# A nanobody against thioredoxin

A tryptophan sits just ahead of the active-site cysteines of the target, a thioredoxin from fabids, offering a binder its broad aromatic ring.

Target sequence: MSQAPLFSSIHRYAIIEINEIQFNDTVLKANCPVLVEFVANWCSPCRLISPTIESLAQEYEDRLTVAKIDHDANPRLIEEYKVYGLPTLIHFKNGQEVPESRREGAITKVKLKDYVDALLESISVS

Starting nanobody: QVQLQESGGGLVQAGGSLRLSCAASGNFISIAASGWYRQAPGKERELVAGITSGGSTNYADSVKGRFTISRDNAKNTVYLQMNSLKPEDTAVYYCAVFVALRDNPFFLRWYWGQGTQVTVSS

Computed backbone of the complex, before any changes:
């Protein structure tokens, strides 16, 4: 049995806020699937889903990284990925957006978990 | 489903003023945030000014002290007062709004106007 290291942020270590400079290394070059969440401070639906995203990140630990991207601070990413609404979730695997992975708007925890499970299962299918 | 009507652009001499208006109509509950963007020929679109439903504002450094964004919630209209205009302010100005739609209030959707030309002669 091993104790958590003092420098481990086990409750939030799988959720990171990133900007367009960090996007390539954190999302496109990641060794695990990345769930990207586009949000803004003024977005009430974004705040509604936030506790659910945090709970999911803790449950899936190192099987999934959650990257949070602020709409106002990252206009090039917004344009590049054509993010026309908030919140928007996009799943990335092997440096690419997973087809049909986009989800728009606040969703329930049950639906979010089903969505993530389905995407993680597709990664393991040969 | 949401329409934006921009007005107030035109030709003005340097040092002059213009007031842009953007009226939003359609099937929505509220405007969560709105703003003005501009695009000069051959350049990327840039944020000029933004305002949230809570009243927080932000401005591009190049327009601070000269431009003022405001809103009239009863008319679903956002305004940009542009003072001390310079030739480098010449661009197409686009209104943008994030709205909560009536049939999906848990998703804020971004809508753009068609743009209005502002030309500042020296």
């Amino acid at each position: 049995m091993s104790q958590a290291p003092l420098f481990s942020s086990i409750h939030r270590y799988a959720i990171i806020e990133i900007n367009e400079i960090q996007f390539n290394d954190t999302v496109l070059k990641a060794n695990c699937p990345v769930l990207v969440e586009f949000v803004a401070n003024w977005c009430s639906p974004c705040r509604l889903i936030s506790p659910t995203i945090e709970s999911l990140a803790q449950e899936y630990e190192d099987r999934l990284t959650v990257a949070k991207i602020d709409h106002d601070a990252n206009p090039r990413l917004i344009e590049e990925y054509k993010v026309y609404g908030l919140p928007t979730l996009i799943h990335f695997k092997n440096g690419q957006e997973v087809p049909e992975s986009r989800r728009e708007g606040a969703i329930t925890k049950v639906k979010l978990k089903d969505y993530v499970d389905a995407l993680l299962e597709s990664i393991s299918v040969s | 489903q949401v329409q934006l009507q921009e007005s107030g652009g035109g030709l003005v001499q340097a040092g002059g003023s213009l007031r842009l208006s953007c009226a939003a109509s359609g099937n929505f509950i509220s405007i969560a945030a709105s703003g003005w963007y501009r695009q000069a020929p051959g350049k990327e679109r840039e944020l000029v000014a933004g305002i949230t439903s809570g009243g927080s504002t932000n401005y591009a450094d190049s327009v601070k002290g000269r431009f003022t964004i405001s809103r009239d919630n009863a008319k679903n209209t956002v305004y940009l007062q542009m003072n001390s205009l310079k030739p480098e302010d010449t661009a197409v100005y686009y209104c943008a709004v994030f709205v909560a739609l009536r049939d999906n209030p848990f998703f804020l959707r971004w809508y753009w106007g068609q743009g209005t030309q502002v030309t500042v002669s020296s």

Numbering is sequential along each chain, not by an antibody scheme. Every structure and binding outcome here is computed rather than measured. Each design adds mutations to the template, the best nanobody so far, and is compared with it.

## The Trp42 face and the CDR3 core

Problem 1. Binder Ala32 in CDR1 touches target Trp42. Leu108 in CDR3 contacts target Trp42, Cys43 and Pro45 and forms a backbone hydrogen bond with Leu86. Would you expect Ala32Phe with Leu108Met to help engagement?

Solution. No, predicted engagement is far poorer, and no reliable pose emerges. Phenylalanine may crowd the tryptophan, or methionine may fit less snugly than leucine.

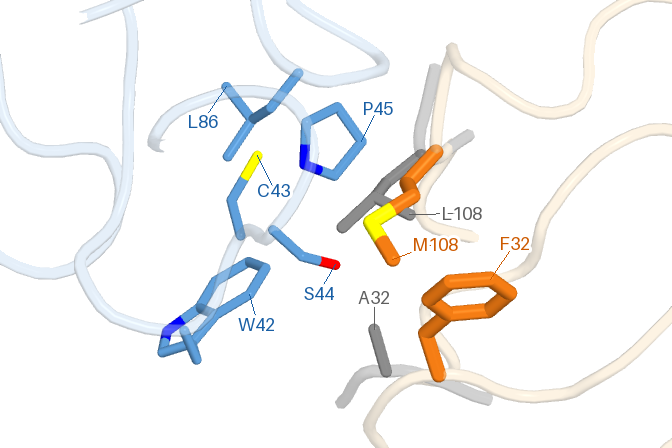
Binder Leu108Met and Ala32Phe near target Trp42, Cys43 and Pro45, with old side chains gray, new ones orange and target residues blue. In every panel, a dashed line is a polar contact in that particular model; the discussion ignores those that don't recur across predictions.

Problem 2. Binder Phe107 in CDR3 lies against target Gly85, Leu86, Glu104 and Gly105, while Leu108 meets Trp42, Cys43 and Pro45. Can Phe107Tyr with Leu108Phe out-bind the template?

Solution. No, it is predicted to fall far short, with no dependable placement. Both side chains grow, perhaps beyond the space available.

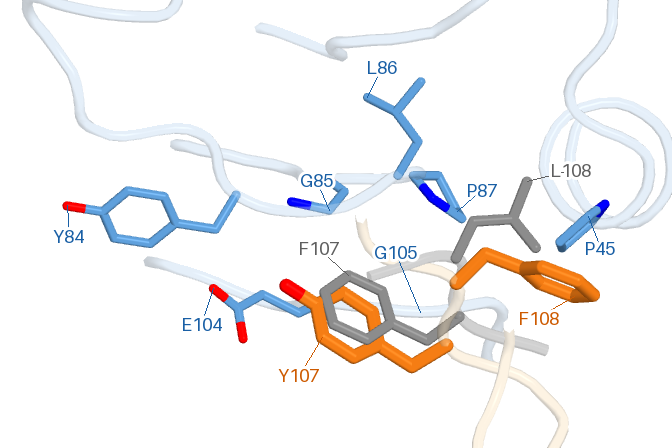
Binder Phe107Tyr and Leu108Phe near target Pro45, Leu86 and Glu104.

Problem 3. Binder Ala33 in CDR1 touches target Trp42. Phe106 in CDR3 contacts target Leu48 and Ala106, sharing a backbone hydrogen bond with the latter. True or false: Ala33Tyr with Phe106Leu weakens predicted binding.

Solution. False, modelled binding strengthens, and this becomes the template. Tyr33 rests on Trp42, while Leu106 trades Leu48 for Pro45 and keeps both Ala106 interactions. Binder Thr52 loses Trp42, and Phe98 loses Gly85. Ring against ring may help, though either mutation could be responsible.

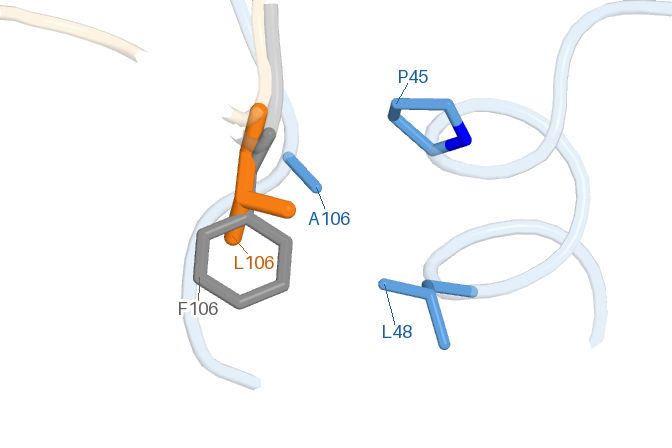
Binder Phe106Leu beside target Pro45, Leu48 and Ala106.

Problem 4. Binder Phe107 covers target Gly85, Leu86, Glu104 and Gly105, and Leu108 adjoins Trp42, Cys43 and Pro45. Would you expect Phe107Gln with Leu108Asn to aid engagement?

Solution. No, it should hinder engagement severely, and the pose is uncertain. Burying amides here probably costs hydration without replacing the nonpolar packing.

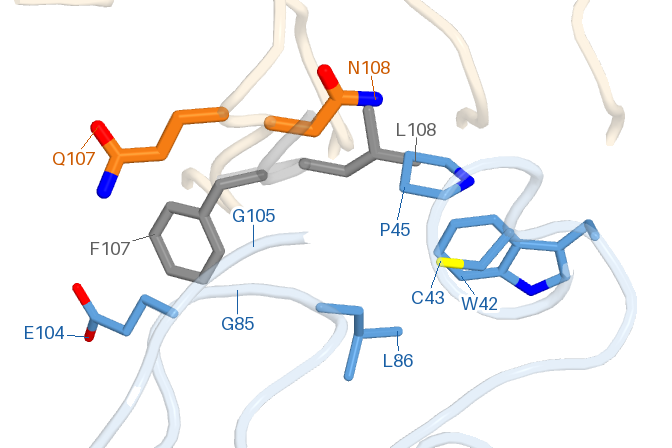
Binder Phe107Gln and Leu108Asn, overlaid on the template's pose, near target Trp42, Pro45 and Leu86.

## From Pro45 to Tyr84

Problem 5. Binder Leu106 contacts target Pro45 and Ala106, while Arg109 in CDR3 only grazes Tyr84 and Gly85. Can Leu106Gly with Arg109Glu out-bind the template?

Solution. No, it falls far short in the prediction and finds no convincing pose. Glycine may loosen the loop, or the reversed charge may be unwelcome near target Glu104.

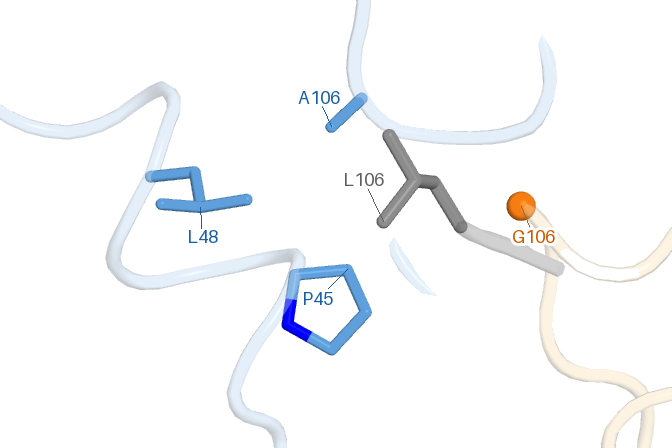
Binder Leu106Gly, overlaid on the template's pose, near target Pro45, Leu48 and Ala106.

Problem 6. Binder Phe98 in CDR3 contacts target Trp42, His71 and Leu86, and Leu106 meets Pro45 and Ala106. True or false: Phe98Lys with Leu106His weakens predicted binding.

Solution. True, expected binding is much weaker, with no trustworthy complex. Placing lysine's charge among rings and a leucine is a plausible cause, although histidine may contribute.

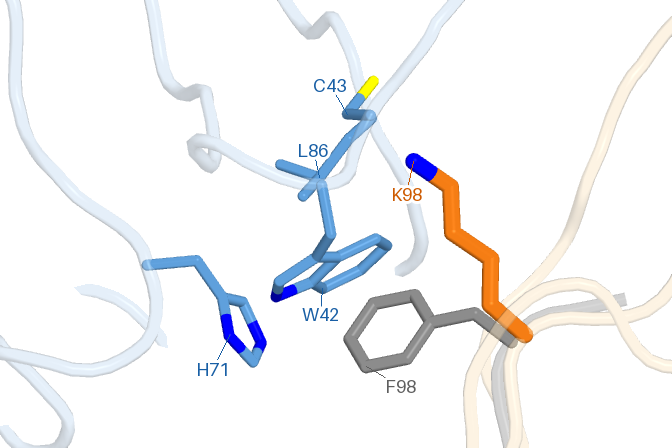
Binder Phe98Lys, overlaid on the template's pose, near target Trp42, His71 and Leu86.

Problem 7. Binder Leu108 nestles against target Trp42, Cys43 and Pro45, while Arg109 skims Tyr84 and Gly85. Would you expect Leu108Val with Arg109Trp to help engagement?

Solution. No, modelled engagement suffers greatly, and the placement is unreliable. Valine may be too short to fill leucine's place, or tryptophan too bulky beside it.

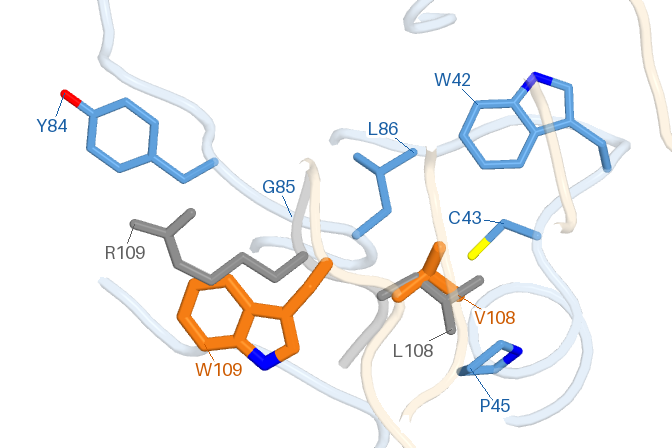
Binder Leu108Val and Arg109Trp near target Trp42, Pro45 and Tyr84.

Problem 8. Binder Phe107 spans target Gly85, Leu86, Glu104 and Gly105, next to Leu108 on Trp42, Cys43 and Pro45. Can Phe107Met with Leu108Phe out-bind the template?

Solution. No, it is predicted to trail badly, without a settled pose. Both replacements are hydrophobic, suggesting that shape matters too.

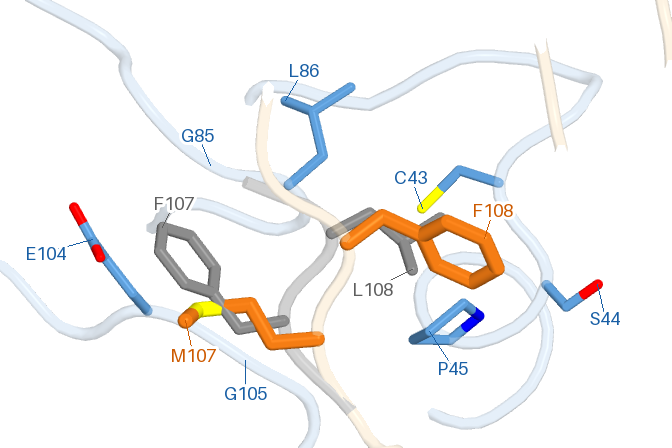
Binder Leu108Phe and Phe107Met near target Cys43, Pro45 and Leu86.

## The flanks of the CDR3 contact

Problem 9. Binder Leu106 touches target Pro45 and Ala106. Trp110 in CDR3 now contacts target Ile78 and Tyr84 and hydrogen bonds to the Val83 and Tyr84 backbones. True or false: Leu106Asn with Trp110Gly weakens predicted binding.

Solution. False, predicted binding becomes much stronger, making this the template. Asn106 keeps its packing and backbone bond with Ala106, Gly110 retains only the Tyr84 backbone bond, and binder Arg109 settles against Tyr84. The contacts hardly explain the gain, though shedding bulk may let the loop seat better.

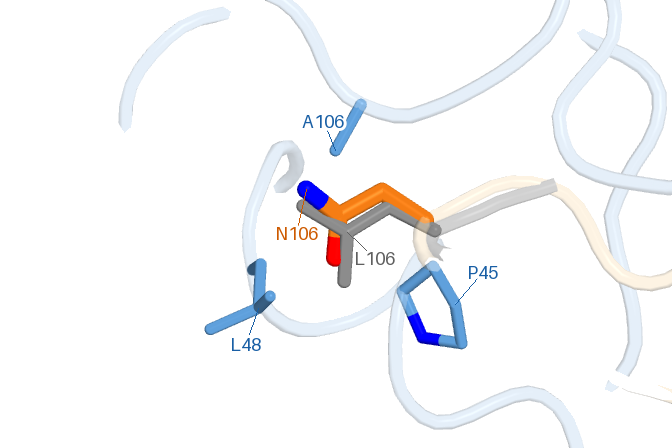
Binder Leu106Asn beside target Pro45, Leu48 and Ala106.

Problem 10. Binder Phe98 contacts target Trp42 and His71, and Gly110 bonds backbone to backbone with Tyr84. Would you expect Phe98Gln with Gly110Met to help engagement?

Solution. No, it should hinder engagement greatly. Gln98 keeps Trp42 but loses His71, which Met110 touches while preserving the backbone bond. Losing the ring or restoring bulk could each be costly.

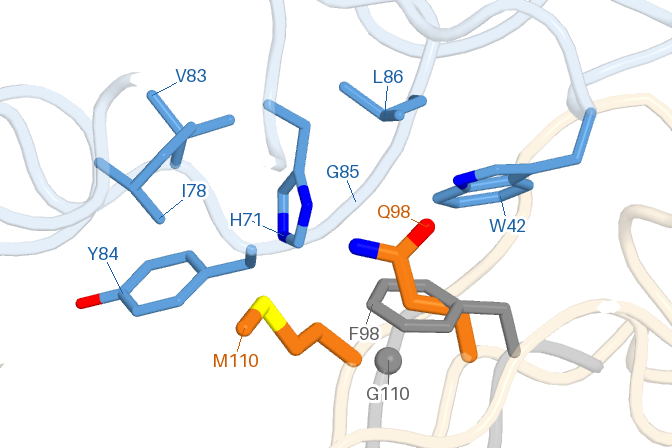
Binder Gly110Met and Phe98Gln near target Trp42, His71 and Tyr84.

Problem 11. Binder Arg109 leans on target Tyr84, and Gly110 bonds to its backbone. Can Arg109Leu with Gly110Leu out-bind the template?

Solution. No, its computed binding falls far short. Leu109 merely brushes Tyr84 and Gly85, and Leu110 makes only the backbone bond. Binder Phe98 gains Leu86, but framework Tyr37 stops packing on target Asp72. The leucines apparently add bulk without useful packing.

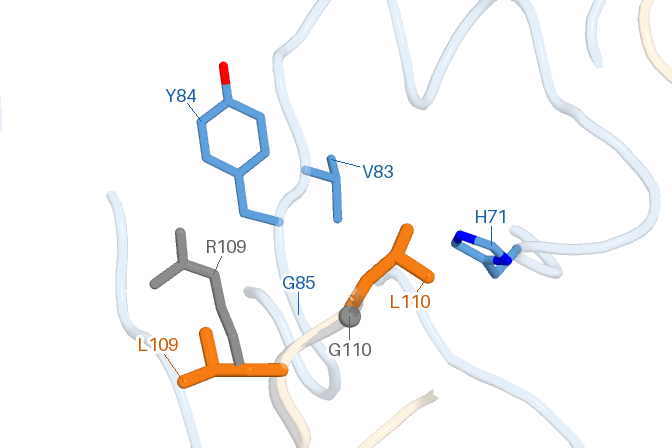
Binder Gly110Leu and Arg109Leu near target His71, Tyr84 and Gly85.

Problem 12. Binder Ala32 now lacks any steady contact, while Asn106 touches and backbone-bonds target Ala106. True or false: Ala32Gly with Asn106Met weakens predicted binding.

Solution. False, modelled binding improves, and both mutations enter the template. Gly32 grazes Trp42, while Met106 contacts Pro45, Leu48 and Ala106 and keeps the backbone bond. Its flexible, nonpolar chain probably suits this patch, although glycine's share is unknown.

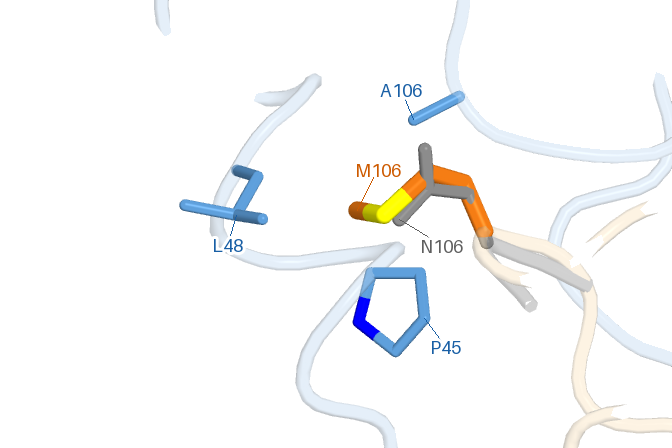
Binder Asn106Met beside target Pro45, Leu48 and Ala106.

## Around Glu104 and Trp42

Problem 13. Binder Tyr33 rests on target Trp42, and Phe107 on Gly85, Leu86, Glu104 and Gly105. Would you expect Tyr33Gln with Phe107Thr to help engagement?

Solution. No, predicted engagement declines. Gln33 still touches Trp42, while Thr107 packs only on Gly85 and hydrogen bonds to Gly105's backbone. Binder Arg109 gains a salt bridge to target Glu104, but Asn104 loses its bond to that residue and Met106 leaves Pro45. The new polar links seemingly cannot replace the lost packing.

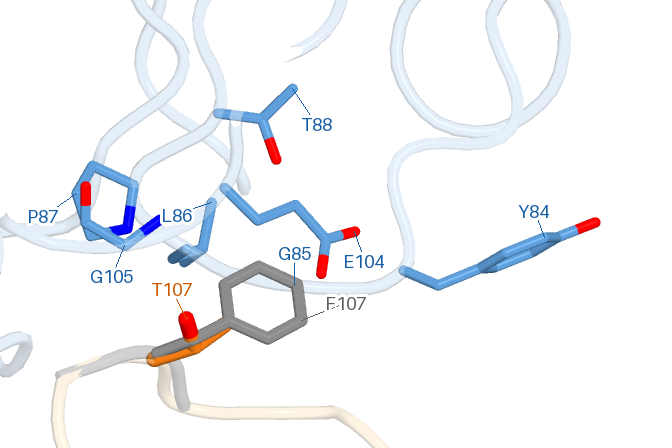
Binder Phe107Thr near target Gly85, Leu86 and Gly105.

Problem 14. Binder Asn104 in CDR3 hydrogen bonds to the backbone of target Glu104, beside Phe107's patch of Gly85, Leu86, Glu104 and Gly105. Can Asn104Phe with Phe107His out-bind the template?

Solution. No, it is expected to fall far short. Phe104 swaps the bond for packing on Glu104 and Gly105. His107 keeps phenylalanine's partners and bonds to Leu86's backbone, but the pose shifts and binder Met106 loses Pro45. The loop may be seated less well.

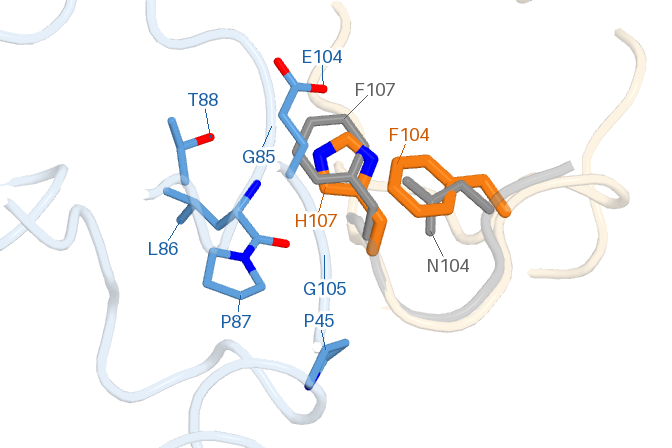
Binder Phe107His and Asn104Phe near target Leu86, Glu104 and Gly105.

Problem 15. Binder Thr52 in CDR2 again touches target Trp42, while Phe98 contacts Trp42 and His71. True or false: Thr52Ser with Phe98Gly weakens predicted binding.

Solution. True, modelled binding becomes far weaker. Ser52 scarcely reaches Trp42, Gly98 holds no steady contact, the binder shifts, and its Leu108 loses Trp42. Trimming both side chains probably dismantles the tryptophan's cradle.

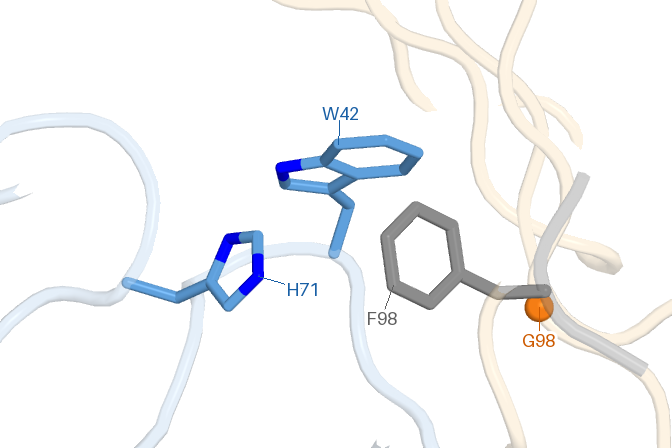
Binder Phe98Gly near target Trp42 and His71.

Problem 16. Binder Tyr33 contacts target Trp42, and Phe107 covers Gly85, Leu86, Glu104 and Gly105. Would you expect Tyr33Arg with Phe107His to help engagement?

Solution. No, it should hinder engagement severely, and no credible pose results. Both replacements are more polar and may suit these surfaces poorly.

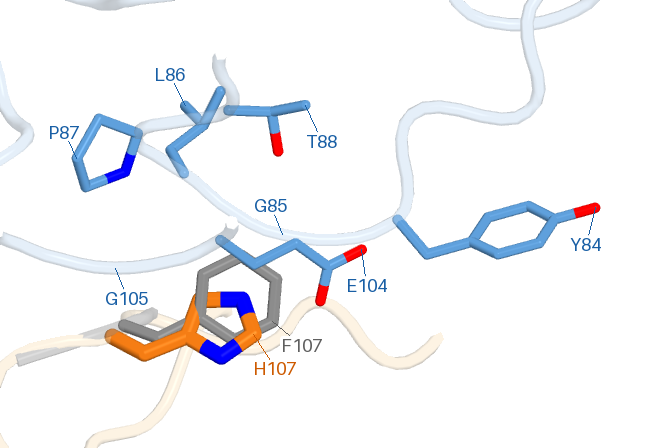
Binder Phe107His, overlaid on the template's pose, near target Gly85, Leu86 and Glu104.

## What this target wants

Design 12 is the best overall, carrying Ala32Gly, Ala33Tyr, Phe106Met and Trp110Gly. Its interface is confidently modelled, and its predicted binding far exceeds the starting nanobody's.

Final nanobody: QVQLQESGGGLVQAGGSLRLSCAASGNFISIGYSGWYRQAPGKERELVAGITSGGSTNYADSVKGRFTISRDNAKNTVYLQMNSLKPEDTAVYYCAVFVALRDNPMFLRGYWGQGTQVTVSS

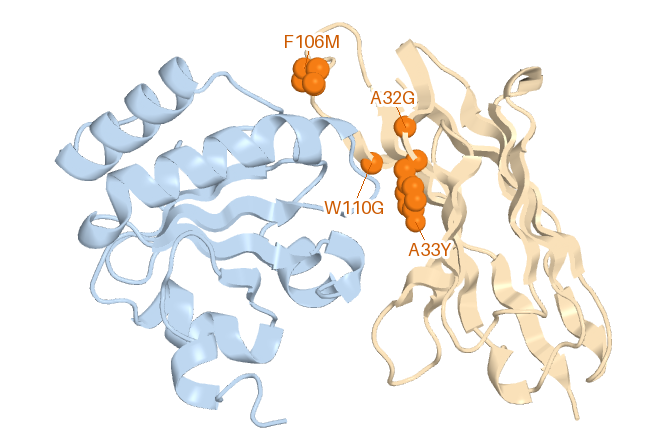
The whole final complex, with the target pale blue, the binder pale orange and side chains that differ from the start as orange spheres.

The predictions favor surrounding target Trp42 with binder Tyr33, Thr52, Phe98 and Leu108. They also favor backbone hydrogen bonds from binder positions 106, 108 and 110 to target Ala106, Leu86 and Tyr84 respectively, plus binder Asn104's bond to the target Glu104 backbone. In the framework, Tyr37 and Leu47 meet target Asp72, and Glu44 forms a salt bridge with target Arg76 despite lying near the like-charged Glu20.

Mutations always came in pairs, so individual preferences remain inferences. The models favor phenylalanine at binder positions 98 and 107, leucine at 108, arginine at 109 and glycine at 110. Position 106 accepts several side chains, with methionine reaching across the target's Pro45, Leu48 and Ala106 patch. The predictions discourage polar replacements at 98 and 107, reshaping 108 even with another hydrophobic residue, and adding bulk at 110.